Nanobody mutations against a Bacteroidales response regulatory domain

The target is a response regulatory domain-containing protein from Bacteroidales.

Target sequence: MEAAPNWSGKIILVVEDDKFTSFIIQNFLQKTQATIYSASNGEQAVELALKHQPDVILMDIKMPGISGIEATQRIREYMPNTIIIAQTAFVSETDKANAINAGCNEFITKPLSSEKVLGTIARYL

Starting nanobody, numbered sequentially along the chain: QVQLVESGGGLVQAGGSLRLSCAASGSLSSDNIMGWYRQAPGKQRELVAAINDLGNTLYADSVKGRFTLSRDNAKNTVYLQMNSLKPEDTAVYYCNVFDDEMYWGQGTQVTVSS

Structure prediction before any mutation:
């Protein structure tokens, strides 16, 4: 009975290097009517963020190559107000501080669930 | 509680085919993800294929073009058609369901002889 939120006209960028995790996140979002873009690394995340101007970015922090922290910093250079929600396996105070200092608005701890992902995004849309 | 019943494993010659099936029962949301993982001796369990309730699929690169995953939503049953089998496909194949948590079957052995 719980209907998916209606985010028609909204753009969400999912940044995740693990194919199955990306598939899961996109599955959580599939009924929201949002336009979904997917990046598999930090360089692509920066490229797609600048190109598509998403309303929300779900940013995996730990990725090979440039990290989600560095990708966030680069995106913030051009997009100071975009909502960036970090995804992380750990929630130490140091990790929280690093994400906030890089420019993330919030974070979601892994393992991900539909409730966590949709509920957190809903606070900003 | 989710229960998974697998079938279809066995021994096959290289180049041959097998079809695995897995039926899920229990308390599942309508937007679960079903799929298959495999584990060869001495290796970590790896994703083979996954499918959601809308029929969108994900395949491991090593099986693309040879394996096809399909799903019957009314029966909560997933089918893995494995063609052009190679000795390196030898593994225990585990059915899985993701519904905010991962649920696993008992596994079925697939052995591909050269």
């Amino acid at each position: 009975m719980e209907a998916a939120p209606n985010w028609s006209g909204k753009i969400i960028l999912v940044v995740e290097d693990d194919k199955f995790t990306s598939f899961i996140i996109q599955n959580f979002l599939q009924k929201t009517q949002a336009t979904i873009y997917s990046a598999s690394n930090g360089e692509q995340a920066v490229e797609l963020a600048l190109k598509h101007q998403p309303d929300v970015i779900l940013m995996d922090i730990k990725m090979p190559g440039i990290s989600g922290i560095e990708a966030t910093q680069r995106i913030r250079e051009y997009m100071p107000n975009t909502i960036i929600i970090a995804q992380t396996a750990f929630v130490s105070e140091t990790d929280k501080a690093n994400a906030i200092n890089a420019g993330c608005n919030e974070f979601i701890t892994k393992p991900l669930s539909s409730e966590k992902v949709l509920g957190t995004i809903a606070r900003y849309l | 509680q989710v229960q998974l019943v697998e079938s279809g494993g066995g021994l096959v010659q290289a180049g041959g085919s097998l079809r695995l099936s897995c039926a899920a029962s229990g308390s599942l949301s309508s937007d679960n993800i079903m799929g298959w993982y495999r584990q060869a001796p001495g290796k970590q369990r790896e994703l083979v294929a996954a499918i959601n309730d809308l029929g969108n699929t994900l395949y491991a690169d090593s099986v693309k073009g040879r394996f096809t995953l399909s799903r019957d939503n009314a029966k909560n049953t997933v089918y893995l058609q494995m063609n052009s089998l190679k000795p390196e496909d030898t593994a225990v194949y585990y059915c899985n369901v993701f519904d905010d948590e991962m649920y696993w079957g008992q596994g079925t052995q697939v052995t591909v002889s050269s």

All structures and binding effects here come from computation rather than measurement.

Q: Would you kindly tell me whether the nanobody variant with Leu54→Ser and Leu58→Lys is a predicted gain or loss for binding?

A: Seemingly a large loss, so the starting design remains the reference. In CDR2, Leu54 rests on the target's Gln30, and Leu58 on its Lys19, Phe20 and Phe23. The candidate binds in a different pose, where Ser54 has no lasting contact and Lys58 lies against target Ile24. A positive charge may be unwelcome near Lys19, though either mutation could be responsible.

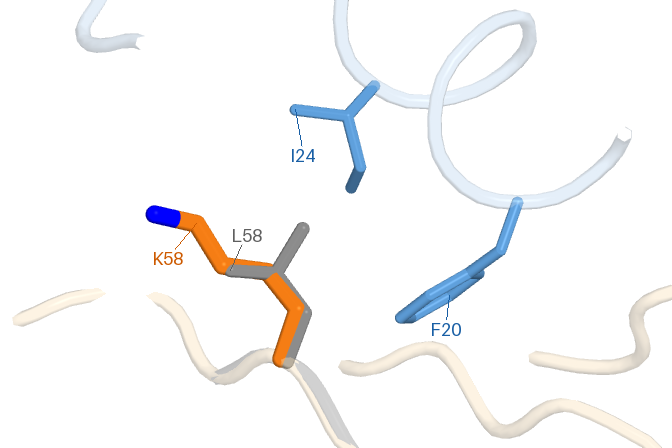
Leu58→Lys near target Phe20 and Ile24, with the old binder laid onto the new pose (old side chain gray, new orange, target residues blue). Each close-up shows one of several predicted models, with close polar atoms joined by dashes; a bond that most other predictions lack is treated as absent in the text.

Q: Does Asn52→Ile improve complementarity with the target?

A: No, predicted binding worsens sharply. Asn52 in CDR2 touches target Phe23 and hydrogen-bonds to Asn27 and Gln30. Isoleucine touches Phe23 and Asn27 but cannot make those bonds. Nearby, the binder's Asp53 and Leu54 let go of Gln30, and the salt bridge to target Lys31 passes from Asp53 to Asp31. The Asn52 amide probably anchors this loop.

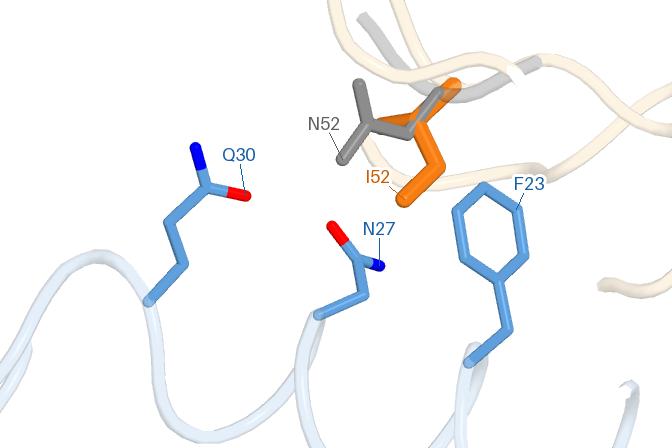
Asn52→Ile beside target Phe23, Asn27 and Gln30.

Q: What verdict would you give Ile33→Val with Phe98→Trp?

A: Neutral; predicted binding is about flat, and the reference stands. In CDR1, Val33 keeps isoleucine's contacts with target Phe20, Phe23, Ile24 and Asn27. In CDR3, Trp98 retains phenylalanine's contacts with Ile24 and Phe28 and adds Phe20. That may be offset elsewhere, as the binder's Asp53 loses its bond to Gln30 and Leu58 leaves Phe20.

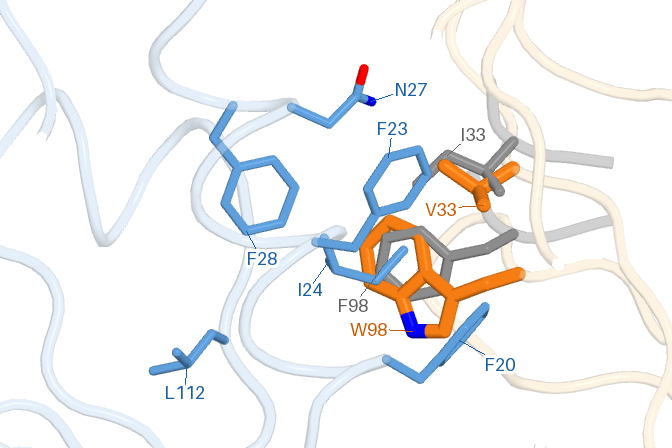
Ile33→Val and Phe98→Trp among target Phe20, Phe23, Ile24, Asn27, Phe28 and Leu112.

Q: In your view, is Ile33→Val with Phe98→Tyr a gain or a loss?

A: Seemingly a gain in predicted binding, and both mutations enter the reference. Val33 covers target Phe20, Phe23 and Ile24, though no longer Asn27. Tyr98 trades Phe28 for Phe20, keeps Ile24 and hydrogen-bonds to the target backbone at Leu112. The binder's Asn56 gains a bond to Gln30, while Asp53 loses its links to Gln30 and Lys31, and Leu58 leaves Phe20. Since the tryptophan candidate also has Val33, tyrosine makes the difference between them, plausibly through its hydroxyl.

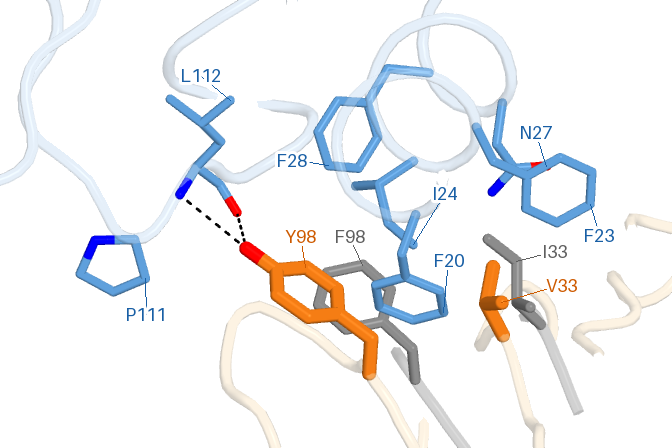
Ile33→Val and Phe98→Tyr among target Phe20, Phe23, Ile24, Phe28 and Leu112.

Q: Do Asn52→Leu and Leu58→Val together improve the fit?

A: No, predicted binding is much worse. In the reference, Asn52 bonds to target Asn27 and Gln30, and Leu58 lies on Lys19 and Phe23. The candidate has no reliable pose, so its contacts cannot be read. Losing the amide is a plausible cause, as with Ile52, but the shorter Val58 may contribute.

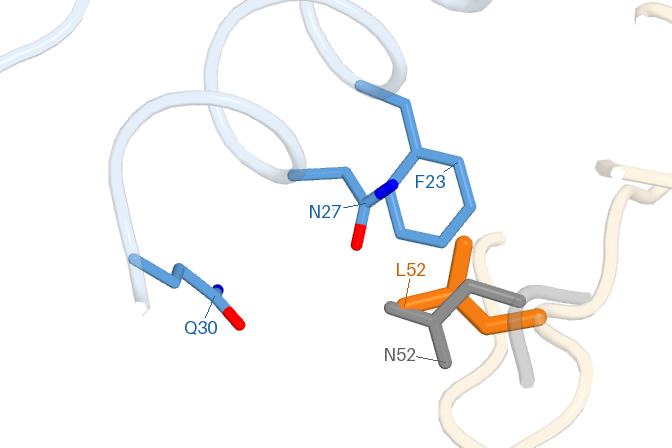
Asn52→Leu with target Phe23, Asn27 and Gln30.

Q: What verdict would you give Leu58→Phe?

A: Unfavourable; predicted binding goes down. The ring touches target Lys19 and Phe23, just as leucine does. The binder's framework Leu47 gains contact with Lys19, but Asn52 loses its hydrogen bond to Gln30. The extra bulk may nudge CDR2 out of position.

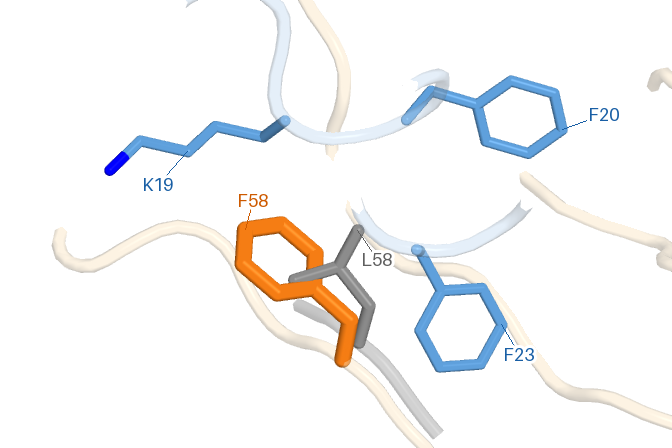
Leu58→Phe beside target Lys19, Phe20 and Phe23.

Q: Would you call Asp31→Thr with Asn96→Met a gain or a loss?

A: Seemingly neither; the prediction is a wash, and neither mutation is kept. Asp31 in CDR1 only grazes target Asn27, whereas Thr31 makes a backbone hydrogen bond to it. In CDR3, Met96 settles against target Phe20, which Asn96 just brushes. The binder's Asp100 gains a bond to the Ser114 backbone, while Asn56 loses its bond to Gln30. More contacts need not mean a better design.

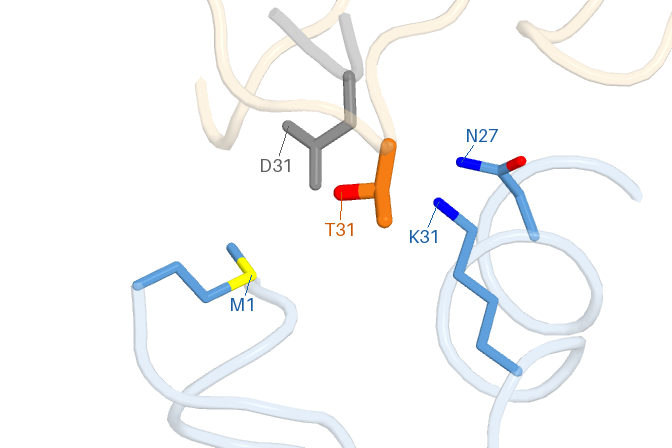
Asp31→Thr near target Met1, Asn27 and Lys31.

Q: Does Asn52→Gln with Leu58→Thr improve complementarity?

A: No, modelled binding worsens. Gln52 keeps a hydrogen bond to target Gln30 and adds one to the Phe23 backbone, but touches Asn27 without bonding to it. Thr58 retains Phe23 and loses Lys19. New contacts from the binder's Asp31 to Phe28 and Ser114 do not compensate. The longer amide, the shorter side chain at 58, or both may fit less well.

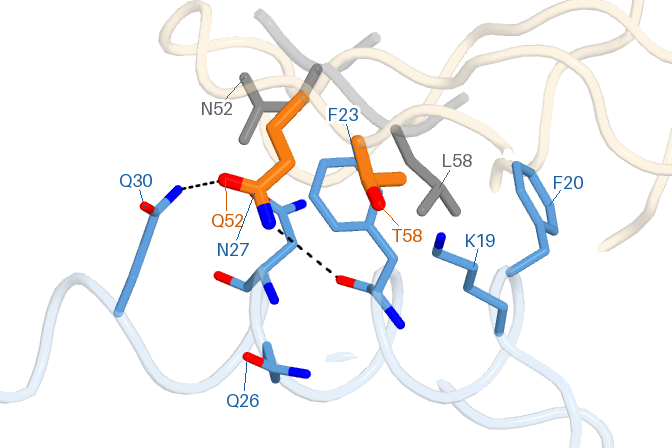
Asn52→Gln and Leu58→Thr near target Lys19, Phe23, Asn27 and Gln30.

Q: What is your verdict on Leu58→Ala with Tyr98→Phe?

A: Unfavourable; computed binding falls. Ala58 reaches target Phe23 but not Lys19, although the binder's Leu47 and Tyr59 pick up that lysine. Phe98 keeps Phe20 and Ile24 and adds Phe28, yet lacks the hydroxyl that bonds to the Leu112 backbone. Each mutation removes an interaction, so their shares are unclear.

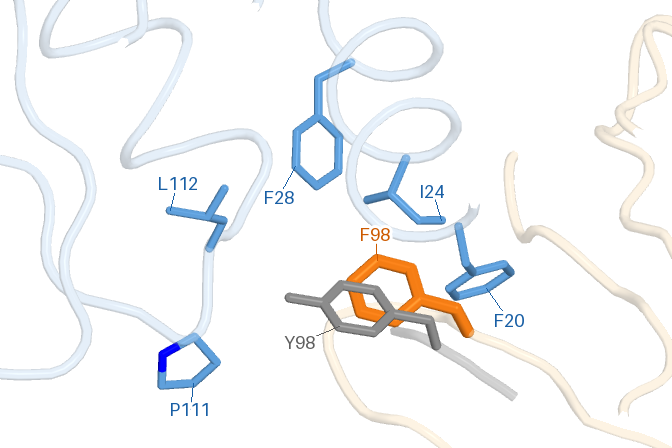
Tyr98→Phe among target Phe20, Ile24, Phe28, Pro111 and Leu112.

Q: Would you kindly tell me whether Tyr98→Leu is a gain or a loss?

A: Seemingly a large loss in predicted binding. Leucine holds only target Ile24, giving up Phe20 and the bond to Leu112. The binder's Val33 also leaves Phe20, and a restored salt bridge from Asp53 to target Lys31 does not make up for it. Hydrophobicity alone appears insufficient here, without tyrosine's ring and reach.

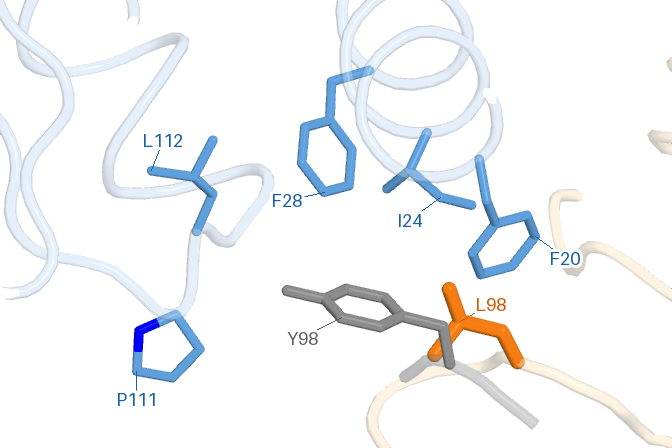
Tyr98→Leu among target Phe20, Ile24, Phe28, Pro111 and Leu112.

Q: Does Asp31→Tyr improve complementarity at the interface?

A: Yes, predicted binding improves, and Tyr31 joins Val33 and Tyr98 in the reference. Where aspartate only grazes target Asn27, Tyr31 makes a backbone hydrogen bond to it and lays its ring against Phe28 and Ser114. The neighbouring binder residue Ser30 gains a bond to target Lys31. Thr31 makes the same backbone bond in a candidate with no net gain, so the ring's packing is the likelier benefit.

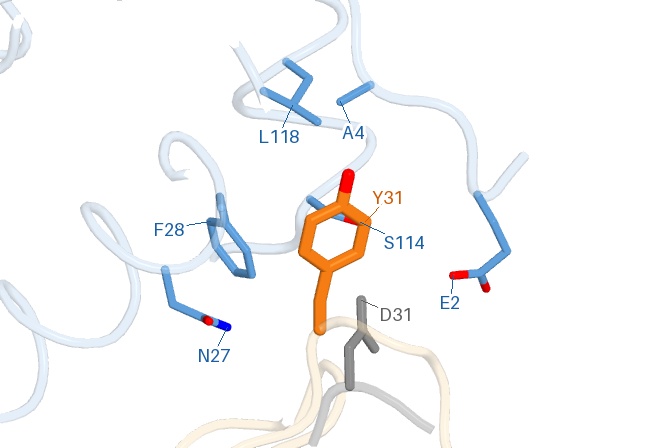
Asp31→Tyr near target Asn27, Phe28, Ser114 and Leu118.

Q: What verdict would you give Ser30→Asn with Tyr98→Leu?

A: Unfavourable; expected binding goes down. Ser30 in CDR1 hydrogen-bonds to target Glu2 and Lys31, whereas Asn30 has only a backbone bond to Lys31. Leu98 touches both Phe20 and Ile24 this time but again lacks the Leu112 bond. The binder's Leu58 gains Phe20, while Val33 loses Phe20 and Asn27, and Ala50 loses Phe23. Given its effect alone, Leu98 is the likelier cause.

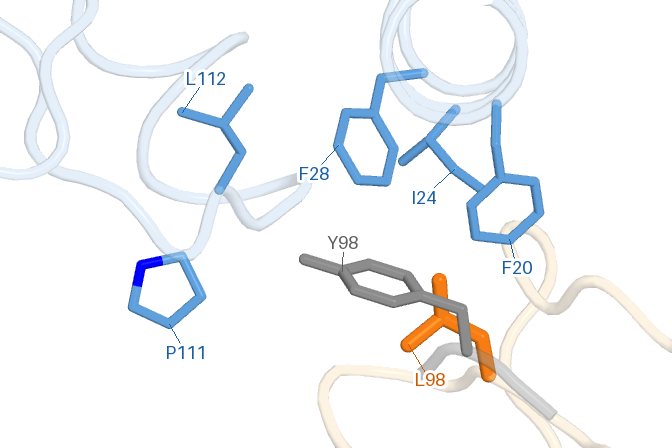
Tyr98→Leu with target Phe20, Ile24, Phe28, Pro111 and Leu112.

Q: Is Asn56→Lys a gain or a loss, in your view?

A: Seemingly neither; predicted binding hardly moves, and Asn56 stays. This CDR2 position exchanges a hydrogen bond to target Gln30 for contact with Phe23, presumably through lysine's long hydrocarbon stem. The two interactions may be of similar worth.

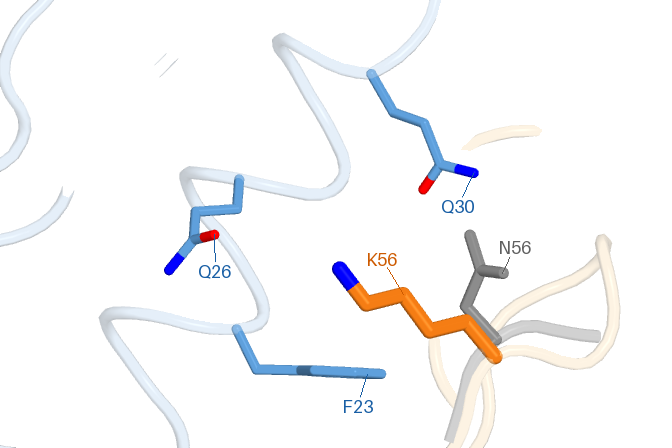
Asn56→Lys beside target Phe23, Gln26 and Gln30.

Q: Does Tyr31→Asp with Met102→Ile improve the fit?

A: No, predicted binding worsens. Asp31 keeps the backbone bond to target Asn27 but loses Phe28 and Ser114, and the binder's Ser30 releases target Lys31. In CDR3, Met102 rests on Phe20, which the shorter Ile102 scarcely reaches. The reversal at 31 undoes an earlier gain, so the cost of Ile102 itself is unknown.

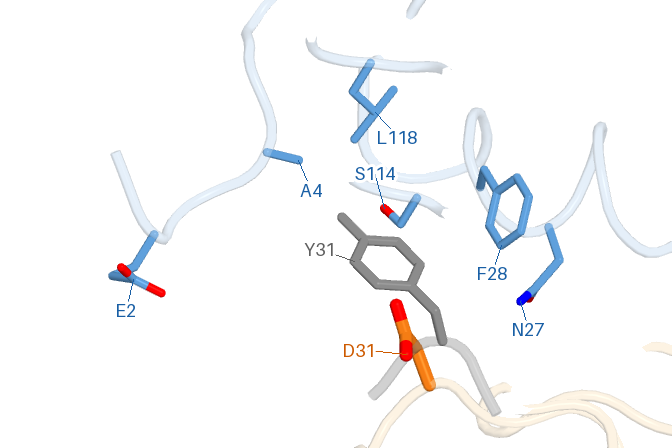
Tyr31→Asp near target Asn27, Phe28, Ser114 and Leu118.

Q: What verdict would you give Leu58→Gln?

A: Unfavourable; modelled binding drops. Glutamine keeps leucine's contact with target Phe23, loses Lys19 and forms no hydrogen bond in return. A polar amide seems a poor match for a site made of an aromatic ring and a lysine's hydrocarbon stem.

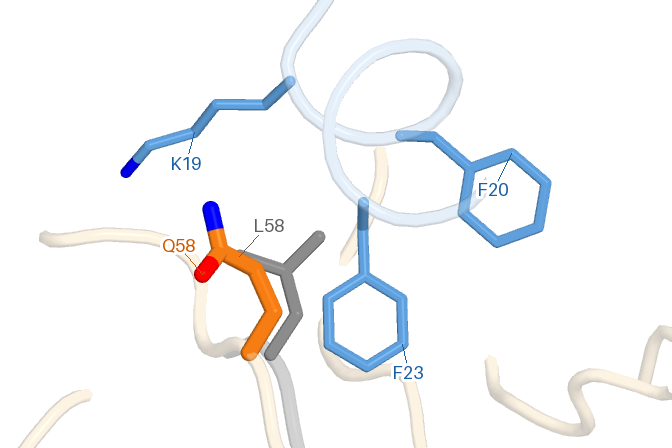
Leu58→Gln beside target Lys19, Phe20 and Phe23.

Q: Would you count Tyr31→Glu with Tyr98→Gln as a gain or a loss?

A: Seemingly a heavy loss in predicted binding. Glu31 keeps the backbone bond to target Asn27 and forms a salt bridge with target Lys31, but leaves Phe28 and Ser114. Gln98 holds only Ile24, losing Phe20 and Leu112. The binder's Ser30 and Val33 also lose Lys31 and Phe20, respectively. The new charge pair apparently cannot replace two aromatic rings.

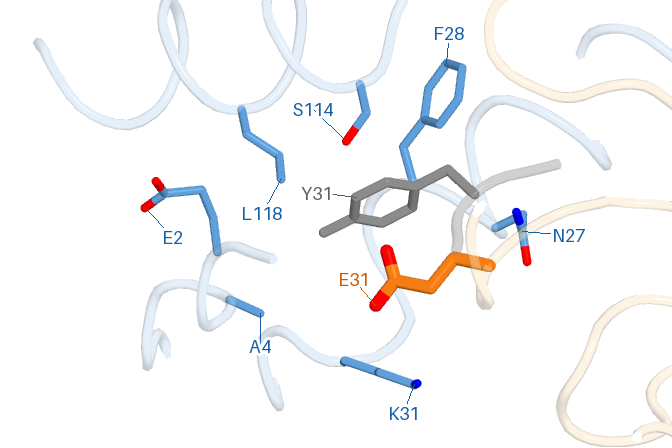
Tyr31→Glu near target Asn27, Phe28, Lys31 and Ser114.

Q: Does Leu54→Asp with Leu58→Ile improve complementarity?

A: Yes, predicted binding improves, and both mutations enter the reference. Leu54 merely rests against target Gln30 and Lys31, while Asp54 hydrogen-bonds to Gln30. Ile58 keeps leucine's contacts with Lys19 and Phe23. The binder's framework also engages further, with Tyr37 on Phe20 and Leu47 on Lys19, and the Tyr59 backbone bonds to Lys19. A polar partner for Gln30 and a snugger fit near Lys19 may both help; neither mutation is tested alone.

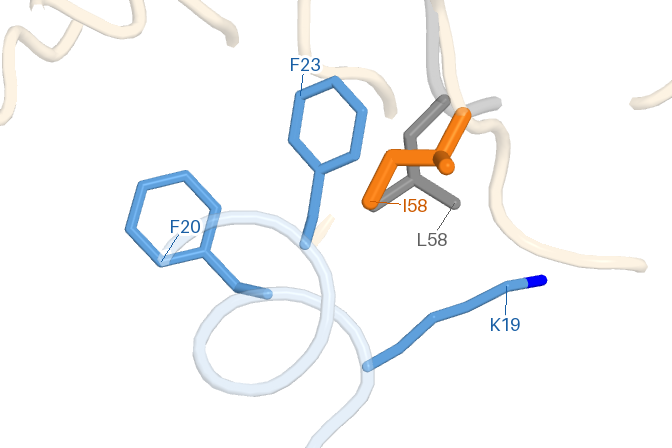
Leu58→Ile beside target Lys19, Phe20 and Phe23.

Q: What is your verdict on Tyr59→Asn with Tyr98→Asn?

A: Strongly unfavourable; computed binding falls a long way. Asn59 in CDR2 keeps the bond to target Lys19, which uses the binder's backbone. Asn98 retains only Ile24, losing Phe20 and Leu112. The binder's Val33, Tyr37 and Leu47 each shed a contact, while Ile58 gains Phe20 and Asp100 bonds to Ser114. The lost ring at 98 is the likelier cause.

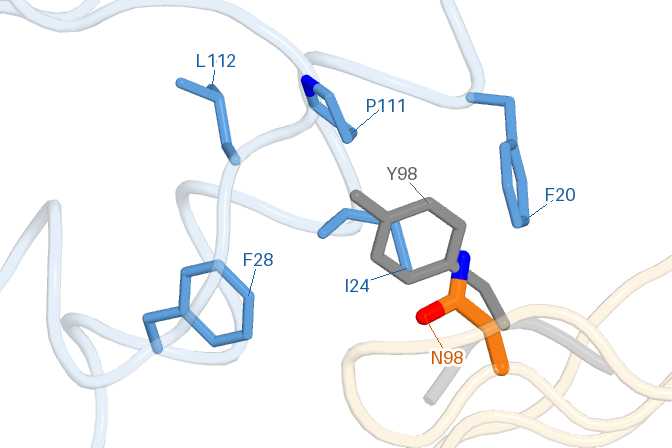
Tyr98→Asn among target Phe20, Ile24, Phe28, Pro111 and Leu112.

Q: Would you kindly tell me whether Tyr31→Gln with Tyr98→Val is a gain or a loss?

A: Seemingly a large loss in predicted binding. Gln31 bonds to the backbone of target Asn27 but gives up Phe28 and Ser114. Val98 touches Phe20 and Ile24 without the bond to Leu112. The binder's Ile58 gains Phe20, while Leu47 leaves Lys19 and Asp100 leaves Ser113. Removing both tyrosines probably costs too much packing, though their effects cannot be separated.

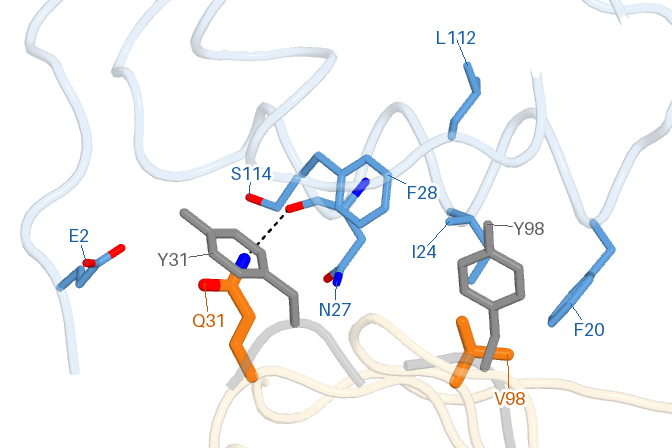
Tyr31→Gln and Tyr98→Val among target Phe20, Ile24, Asn27, Phe28, Leu112 and Ser114.

Q: Which design comes out best?

A: The reference carrying Asp31→Tyr, Ile33→Val, Leu54→Asp, Leu58→Ile and Phe98→Tyr. It is predicted to bind far better than the starting nanobody, with a confidently modelled interface.

Final sequence: QVQLVESGGGLVQAGGSLRLSCAASGSLSSYNVMGWYRQAPGKQRELVAAINDDGNTIYADSVKGRFTLSRDNAKNTVYLQMNSLKPEDTAVYYCNVYDDEMYWGQGTQVTVSS

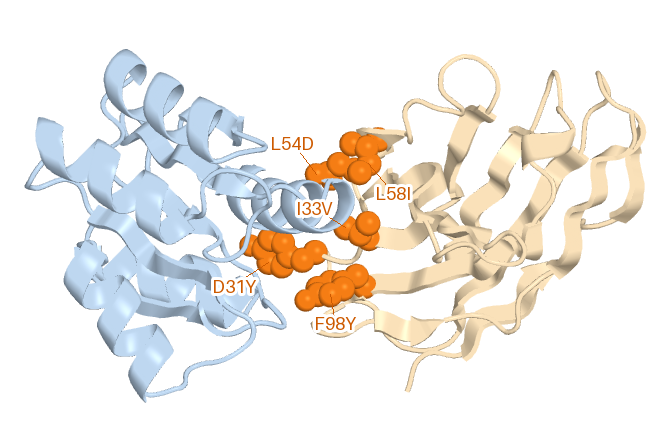
The whole final complex, with the target pale blue, the binder pale orange and the side chains that differ from the start as orange spheres.

Q: What does this target want from a binder?

A: The predictions favor nonpolar cover over the helical patch of target Phe20, Phe23, Ile24 and Phe28, with hydrogen bonds around its edge. Binder Val33, Tyr37, Leu47, Ala50 and Met102 supply much of that cover. Tyrosine is favored at binder position 98, where it spans Phe20 and Ile24 and bonds to the Leu112 backbone, and at 31, where it lies on Phe28 and Ser114.

In CDR2, they favor asparagine at 52, bonding to target Asn27 and Gln30, and a medium-sized aliphatic side chain at 58, against Lys19 and Phe23. Isoleucine there does best in company with Asp54, another partner for Gln30. Position 56 tolerates either asparagine or lysine.

The predictions disfavor non-aromatic residues at 98, hydrophobic replacements at 52, and aromatic or polar residues at 58. Every candidate with a smaller residue at 58 or without the established Tyr31 also fares worse, although each carries a second mutation.